Student: What surface does the binder cover on this target, an anti-sigma factor antagonist from Verrucomicrobiota?

Target sequence: MTLTPTAHLTAPAELCAATARQWRDRLDHEIKAEHEEVCIDLSKTRFIDSSGLGVLLTLNKNLRSRGVSLKLLNPSTAVCQLIELTRLHRVFEIIHD

Starting binder, an 88-residue minibinder: NDEDEEEEVIAELLSLQIELLVQQIRFTRGGGSKVSRKSANKFIKKALKVGEKVAKEYDDDDIIAYLIDVMFEFVRLLRRLLRKAKKQ

Predicted complex (target, then binder):
């Protein structure tokens, strides 16, 4: 186990009302007080709705209040389109690699 | 608790934003029908009511304020579309 300032989590294939609770529980368990940065890998996420976006935005708000950065990694074209349509591209830091 | 309630509010605002965009598409594809106009007006009324309530309750929250601003922008765009269709 390596102590690092960054938490890395892979988001599920679907981020929606049906999966939001389990995803939130994972986030609460995996993100620790010592983390300075959180990276959520969206490369395997095929579907997201308002509930899924709500979890991500609530996480962003909570991390910002602690001075912790959030980065969203490799969202699909469809996920990127929804983020842009809801104007959240101005709120989220999105990384493509 | 308060954190769960805030997340639900955020999800509702985002859902309304998305629904307003869907109503724009449905109204355009429906050729400005009476049914599509009624549906669009229903969601406009809901967005205004929810937006006012949430703005009062979360008046110091910059992220929630941003979400409400975007939602009201979509209301204004949809209202403009409805007005243009009536004149033609």
């Amino acid at each position: 186990m390596t102590l690092t300032p960054t938490a890395h989590l892979t988001a599920p294939a679907e981020l929606c009302a049906a999966t939001a609770r389990q995803w939130r529980d994972r986030l609460d368990h995996e993100i620790k007080a010592e983390h300075e940065e959180v990276c959520i890998d969206l490369s395997k996420t095929r579907f997201i709705d308002s509930s899924g976006l709500g979890v991500l935005l609530t996480l962003n708000k909570n991390l910002r209040s602690r001075g912790v950065s959030l980065k969203l990694l490799n969202p699909s074209t469809a996920v990127c389109q929804l983020i842009e349509l809801t104007r959240l591209h101005r709120v989220f830091e999105i990384i493509h690699d | 608790n308060d954190e769960d309630e805030e997340e639900e509010v955020i999800a509702e605002l985002l859902s309304l934003q998305i629904e307003l965009l869907v109503q724009q598409i449905r109204f355009t594809r429906g050729g400005g029908s009476k049914v599509s106009r009624k549906s669009a007006n229903k969601f406009i009324k809901k967005a205004l009511k929810v937006g006012e309530k949430v703005a009062k309750e979360y008046d110091d929250d910059d992220i929630i304020a941003y979400l409400i601003d975007v939602m009201f922008e979509f209301v204004r765009l949809l209202r403009r579309l409805l007005r243009k269709a009536k004149k033609q």

Tutor: A mostly helical face, where the target's Leu53, Leu57, Leu82 and Leu85 offer nonpolar surface and its Arg24, Lys61 and Arg87 carry positive charge. The binder meets it mainly through helices 1 and 3. All structures and outcomes here are computed predictions, not assay measurements. Each design is compared with the template, the best so far, initially the starting binder.

Student: Would the swap R80K be expected to raise or lower binding?

Tutor: Neither; predicted binding is about unchanged. At this helix 3 position, neither arginine nor lysine touches the target steadily, and the charge is conserved. The template stays.

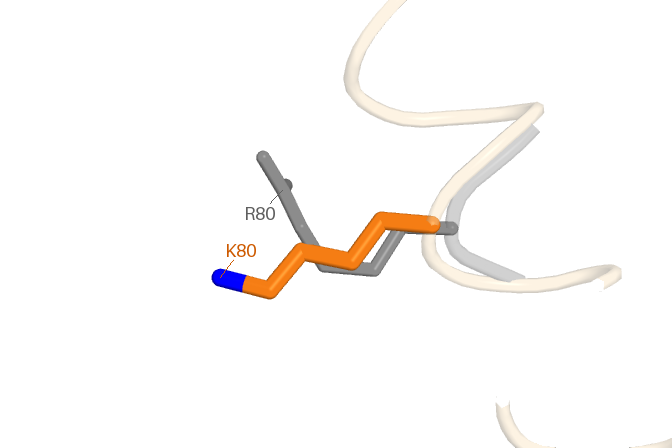
R80K, with no target residue near enough to draw; close-ups show the old side chain in gray, the new in orange and target residues in blue. In every panel, a dashed line is a polar contact in that particular model; some don't hold up in repeat predictions, and the text doesn't count them.

Student: Does S15Q with L21T favour or disfavour binding?

Tutor: It does neither in the model, so neither swap is kept. In helix 1, Ser15 only grazes the target's Ser50, while the longer glutamine packs against it and forms a hydrogen bond. Thr21 meets the target's Leu85, as leucine does. Added contacts need not bring a net gain.

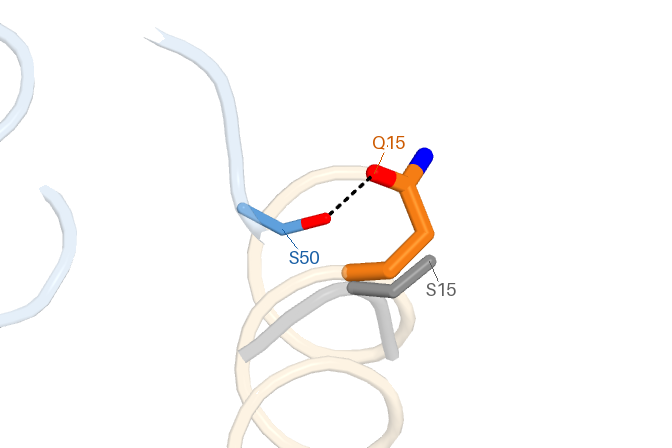
S15Q beside the target's Ser50.

Student: Would L14R make a stronger or weaker candidate?

Tutor: Far weaker, the predictions say, and it is dropped. Leu14 in helix 1 rests against the target's Ser50 and Leu53. With arginine, the model cannot place the binder reliably, so there are no new contacts to interpret. Burying a charge among leucines is probably costly, and the longer side chain may not fit.

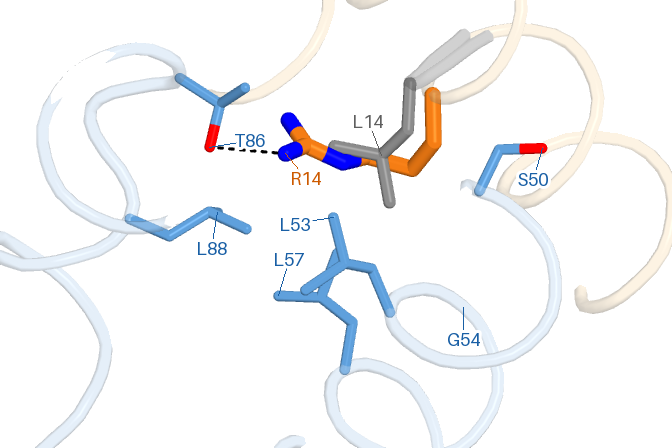
L14R amid the target's Ser50, Leu53, Leu57 and Leu88.

Student: Does F74D weaken or strengthen binding?

Tutor: It strengthens predicted binding. Phe74 in helix 3 lies against Arg87, on a target loop, and aspartate forms a salt bridge with that arginine instead. The binder's Gln17 also gains contact with the target's Thr86. An opposite charge seems to suit Arg87 better than an aromatic ring. This design becomes the template.

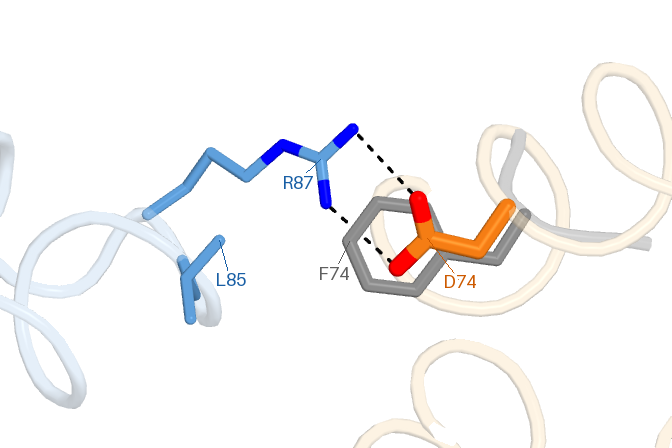
F74D near the target's Leu85 and Arg87.

Student: Is a design with D61S and L67N a stronger or weaker binder than the template?

Tutor: Weaker, as modelled, so both are discarded. The binder's loop residue Asp61 pairs with the target's Lys61, a salt bridge serine cannot make. Leu67 in helix 3 leans on the target's Leu57, which polar asparagine hardly reaches, and the binder's Ile10 loses that leucine too. Either swap could be responsible.

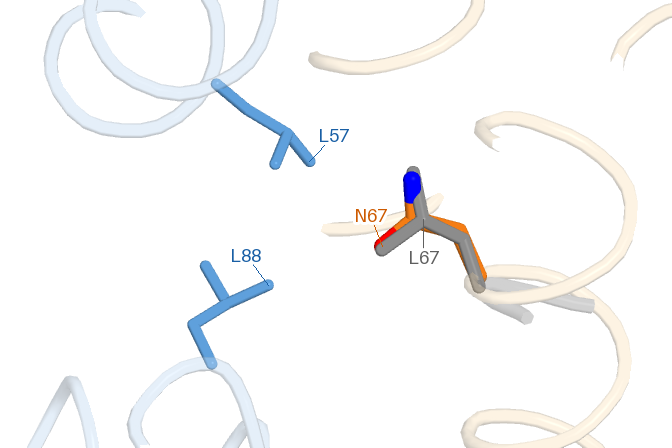
L67N with the target's Leu57 and Leu88.

Student: Is binding enhanced by L14W?

Tutor: No, it is predicted to be greatly diminished, and leucine stays. Leu14 nestles against the target's Ser50, Leu53 and Leu88. Tryptophan loses Leu88 but reaches Asp49 and Leu82 and hydrogen-bonds to Thr86. Meanwhile the binder's Ile18 and Ile63 lose contacts. Perhaps the bulky ring unseats its neighbours; together with arginine, it suggests limited room here.

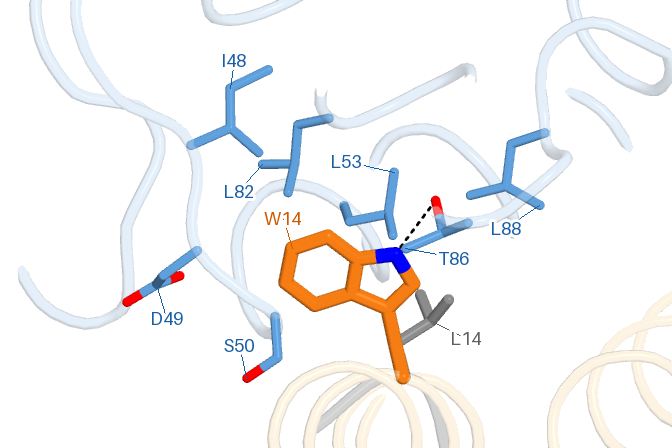
L14W among the target's Asp49, Ser50, Leu53, Leu82, Thr86 and Leu88.

Student: Would E3P be expected to raise or lower binding?

Tutor: Neither; it would likely leave binding unchanged. Glu3, at the start of helix 1, hydrogen-bonds to the target's Asn62, whereas proline makes no lasting contact. That bond appears dispensable, and proline is often tolerated in a helix's first turn. The template keeps glutamate.

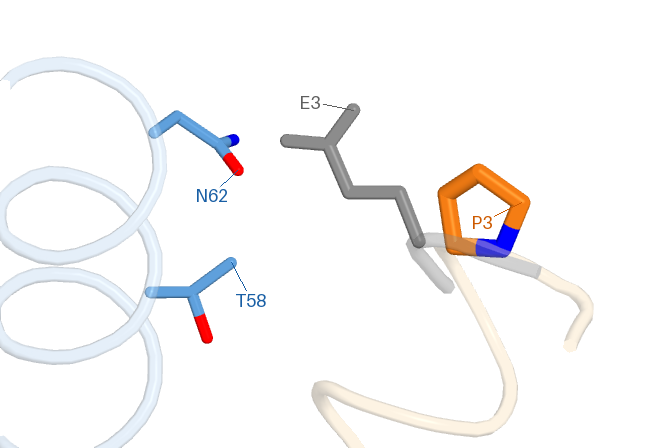
E3P near the target's Thr58 and Asn62.

Student: Does I63L with V70S favour or disfavour binding?

Tutor: It favours binding in the predictions. Both lie in helix 3. Leu63 retains isoleucine's contacts with the target's Leu57 and Lys61 but loses Arg64. Val70 simply rests on the target's Arg87, while Ser70 hydrogen-bonds to it and to the backbone of Thr86. A small hydroxyl plausibly suits that polar spot, though the swaps arrive together and neither can take the credit alone. Both enter the template.

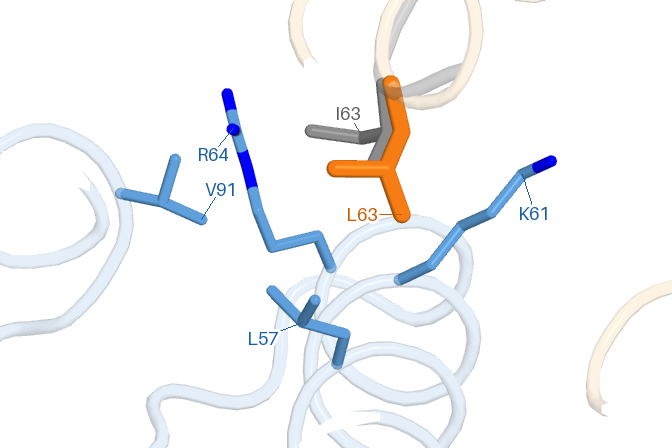
I63L with the target's Leu57, Lys61, Arg64 and Val91.

Student: Would L67Y with L77I make a stronger or weaker candidate?

Tutor: Much weaker, the model suggests, and neither is adopted. In helix 3, Tyr67 keeps leucine's contact with the target's Leu57 and adds Leu88, but the binder's Leu63 loses Leu57. Position 77 only brushes the target's Arg87 either way. Crowding by tyrosine is plausible, but this design does not isolate it.

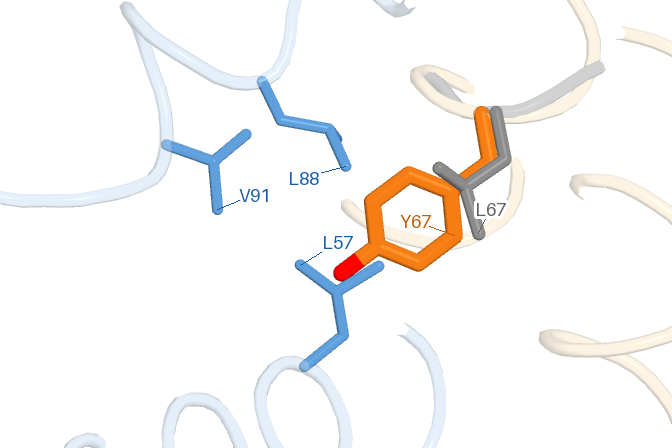
L67Y with the target's Leu57, Leu88 and Val91.

Student: Does A55G with Y66F weaken or strengthen binding?

Tutor: Neither; predicted binding holds steady, as does the template. The binder's position 55, in helix 2, has no stable target contact before or after. In helix 3, Phe66 lacks tyrosine's hydrogen bond to the backbone of the target's Arg87, yet still lies against Arg87 and Val91 and adds Arg90. The ring may matter more than its hydroxyl.

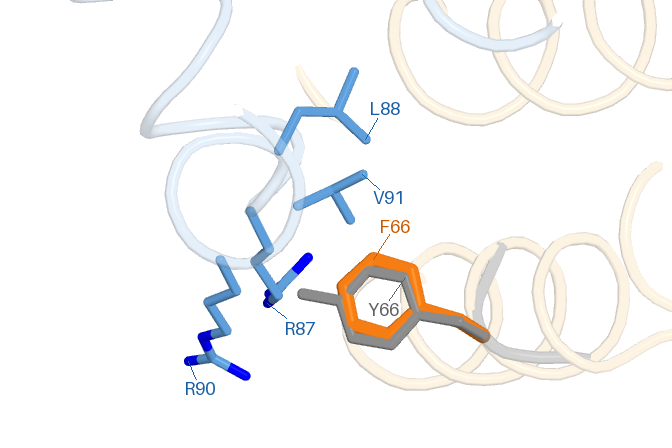
Y66F beside the target's Arg87, Leu88, Arg90 and Val91.

Student: Is the D74S design a stronger or weaker binder than the template?

Tutor: Weaker, by prediction, so aspartate remains. Serine gives up the salt bridge with the target's Arg87 and makes no consistent contact in its place. The binder's Ser70 also loses its hydrogen bonds to that arginine, suggesting that Asp74 helps hold it in position.

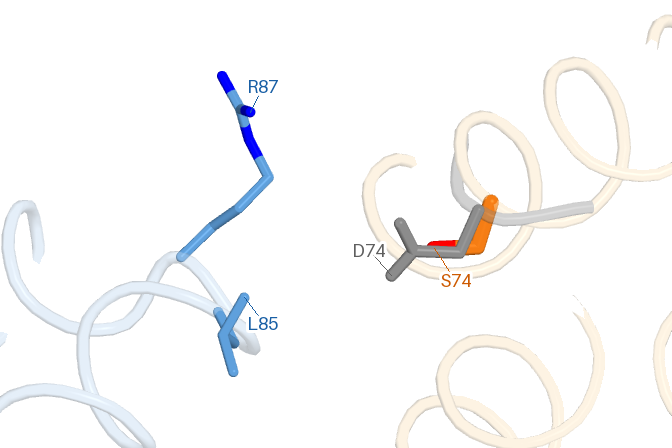
D74S near the target's Leu85 and Arg87.

Student: Is binding enhanced by I10M with Q17D?

Tutor: No, it is essentially unaltered in the model, and neither carries forward. In helix 1, Met10 preserves isoleucine's contact with the target's Leu57 and extends to Thr58. Gln17 packs against the target's Thr86, while the shorter aspartate only skims Leu85, Thr86 and Arg87. The changes may be minor, or may offset each other.

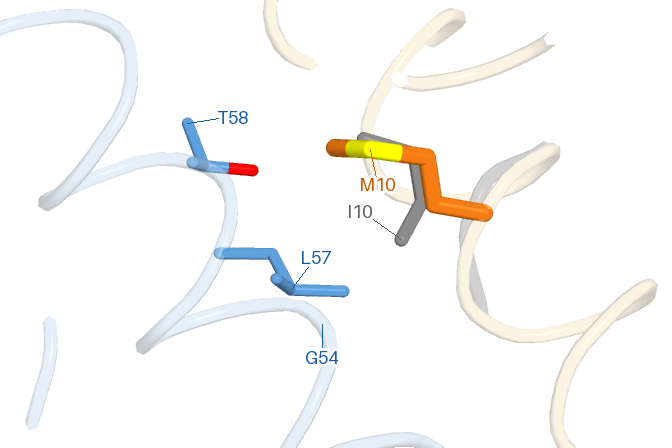
I10M with the target's Gly54, Leu57 and Thr58.

Student: Would G31E with L77E be expected to raise or lower binding?

Tutor: Neither; it is expected to stay about level, so the template stands. The binder's loop position 31 has no regular target contact with either residue, and Glu77 loses leucine's faint touch on the target's Arg87. The binder's Glu73 gains a salt bridge to that arginine, with no evident benefit.

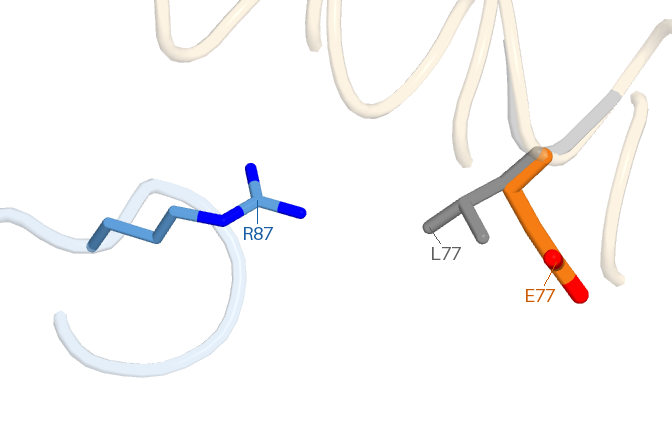
L77E near the target's Arg87.

Student: Does D74T favour or disfavour binding?

Tutor: It disfavours binding, as computed, and is set aside. Threonine hydrogen-bonds to the target's Arg87, but a neutral hydroxyl apparently cannot replace aspartate's salt bridge. Aspartate has now outperformed phenylalanine, serine and threonine here, which points to its charge.

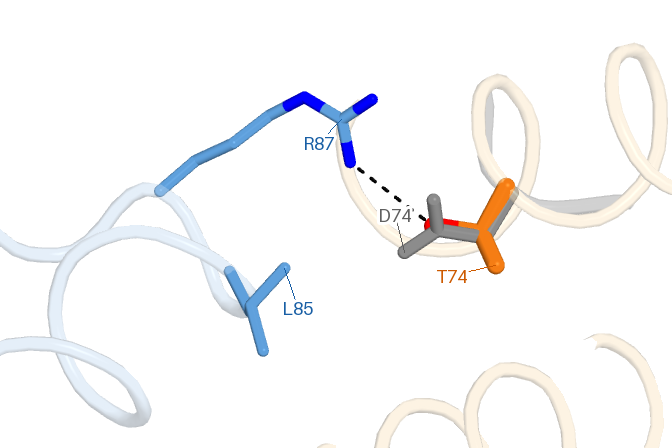
D74T beside the target's Leu85 and Arg87.

Student: Would A11V make a stronger or weaker candidate?

Tutor: Neither; it seems equivalent in the model, and alanine stays. Ala11 in helix 1 scarcely meets the target's Ser50 and Ser51, while valine packs against both. There is apparently room, but nonpolar bulk against polar serines may earn little.

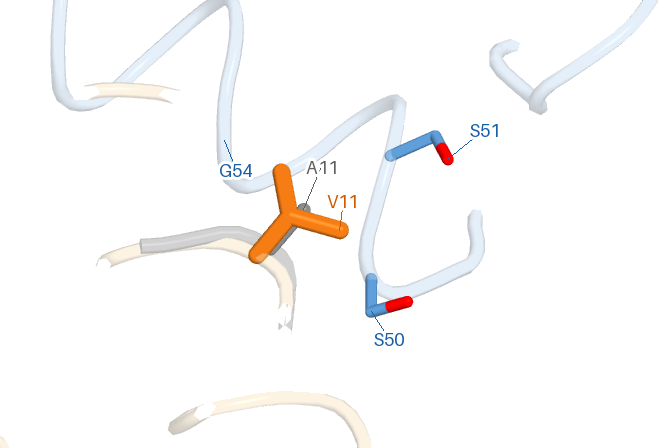
A11V with the target's Ser50, Ser51 and Gly54.

Student: Does D59A with D74S weaken or strengthen binding?

Tutor: It weakens predicted binding, and both are left out. The binder's loop position 59 makes no sustained target contact either way. Ser74 again forfeits the salt bridge to the target's Arg87, and the binder's Ser70 loses hydrogen bonds. The binder's Glu73 pairs with Arg87 without restoring binding. Since D74S alone also does worse, it is the likely cause.

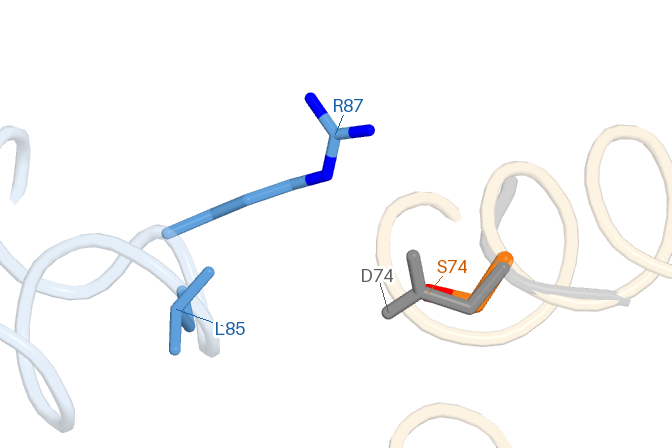
D74S, from the paired design, near the target's Leu85 and Arg87.

Student: Which design is best overall?

Tutor: The one carrying F74D, I63L and V70S. It is predicted to bind better than the start, with a confidently modelled interface.

Final sequence: NDEDEEEEVIAELLSLQIELLVQQIRFTRGGGSKVSRKSANKFIKKALKVGEKVAKEYDDDDLIAYLIDSMFEDVRLLRRLLRKAKKQ

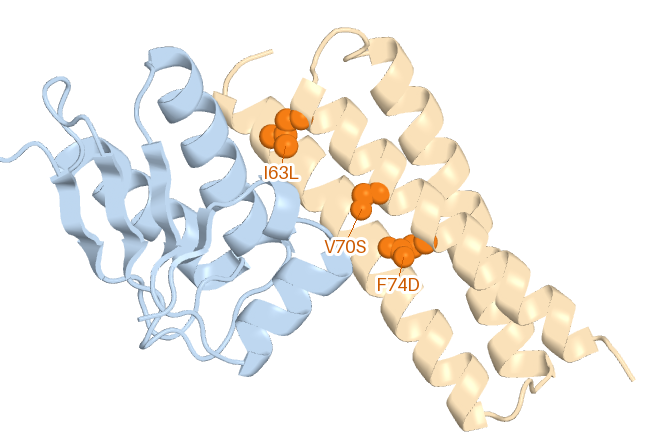
The whole final complex, with the target pale blue, the binder pale orange and side chains that differ from the start as orange spheres.

Student: So what does this target want from a binder?

Tutor: The predictions favour a nonpolar centre with polar partners around it. Binder position 14 needs a moderately sized hydrophobic side chain, here leucine, against the target's Ser50 and Leu53. The binder's Ile10, Leu63 and Leu67 cover the target's Leu57, while its Ile18 and Leu21 meet the target's Leu82 and Leu85.

At the target's Arg87, they favour aspartate at binder position 74, alongside an aromatic ring at 66 and serine at 70, though that serine appears only together with Leu63. The binder's Asp4, Glu6, Glu7 and Asp61 complement the target's Arg24 and Lys61, but their individual worth is untested.

The predictions argue against arginine or tryptophan at 14, against removing the charge at 74 and, less certainly, against asparagine or tyrosine at 67. Extra contacts alone are no sign of better predicted binding.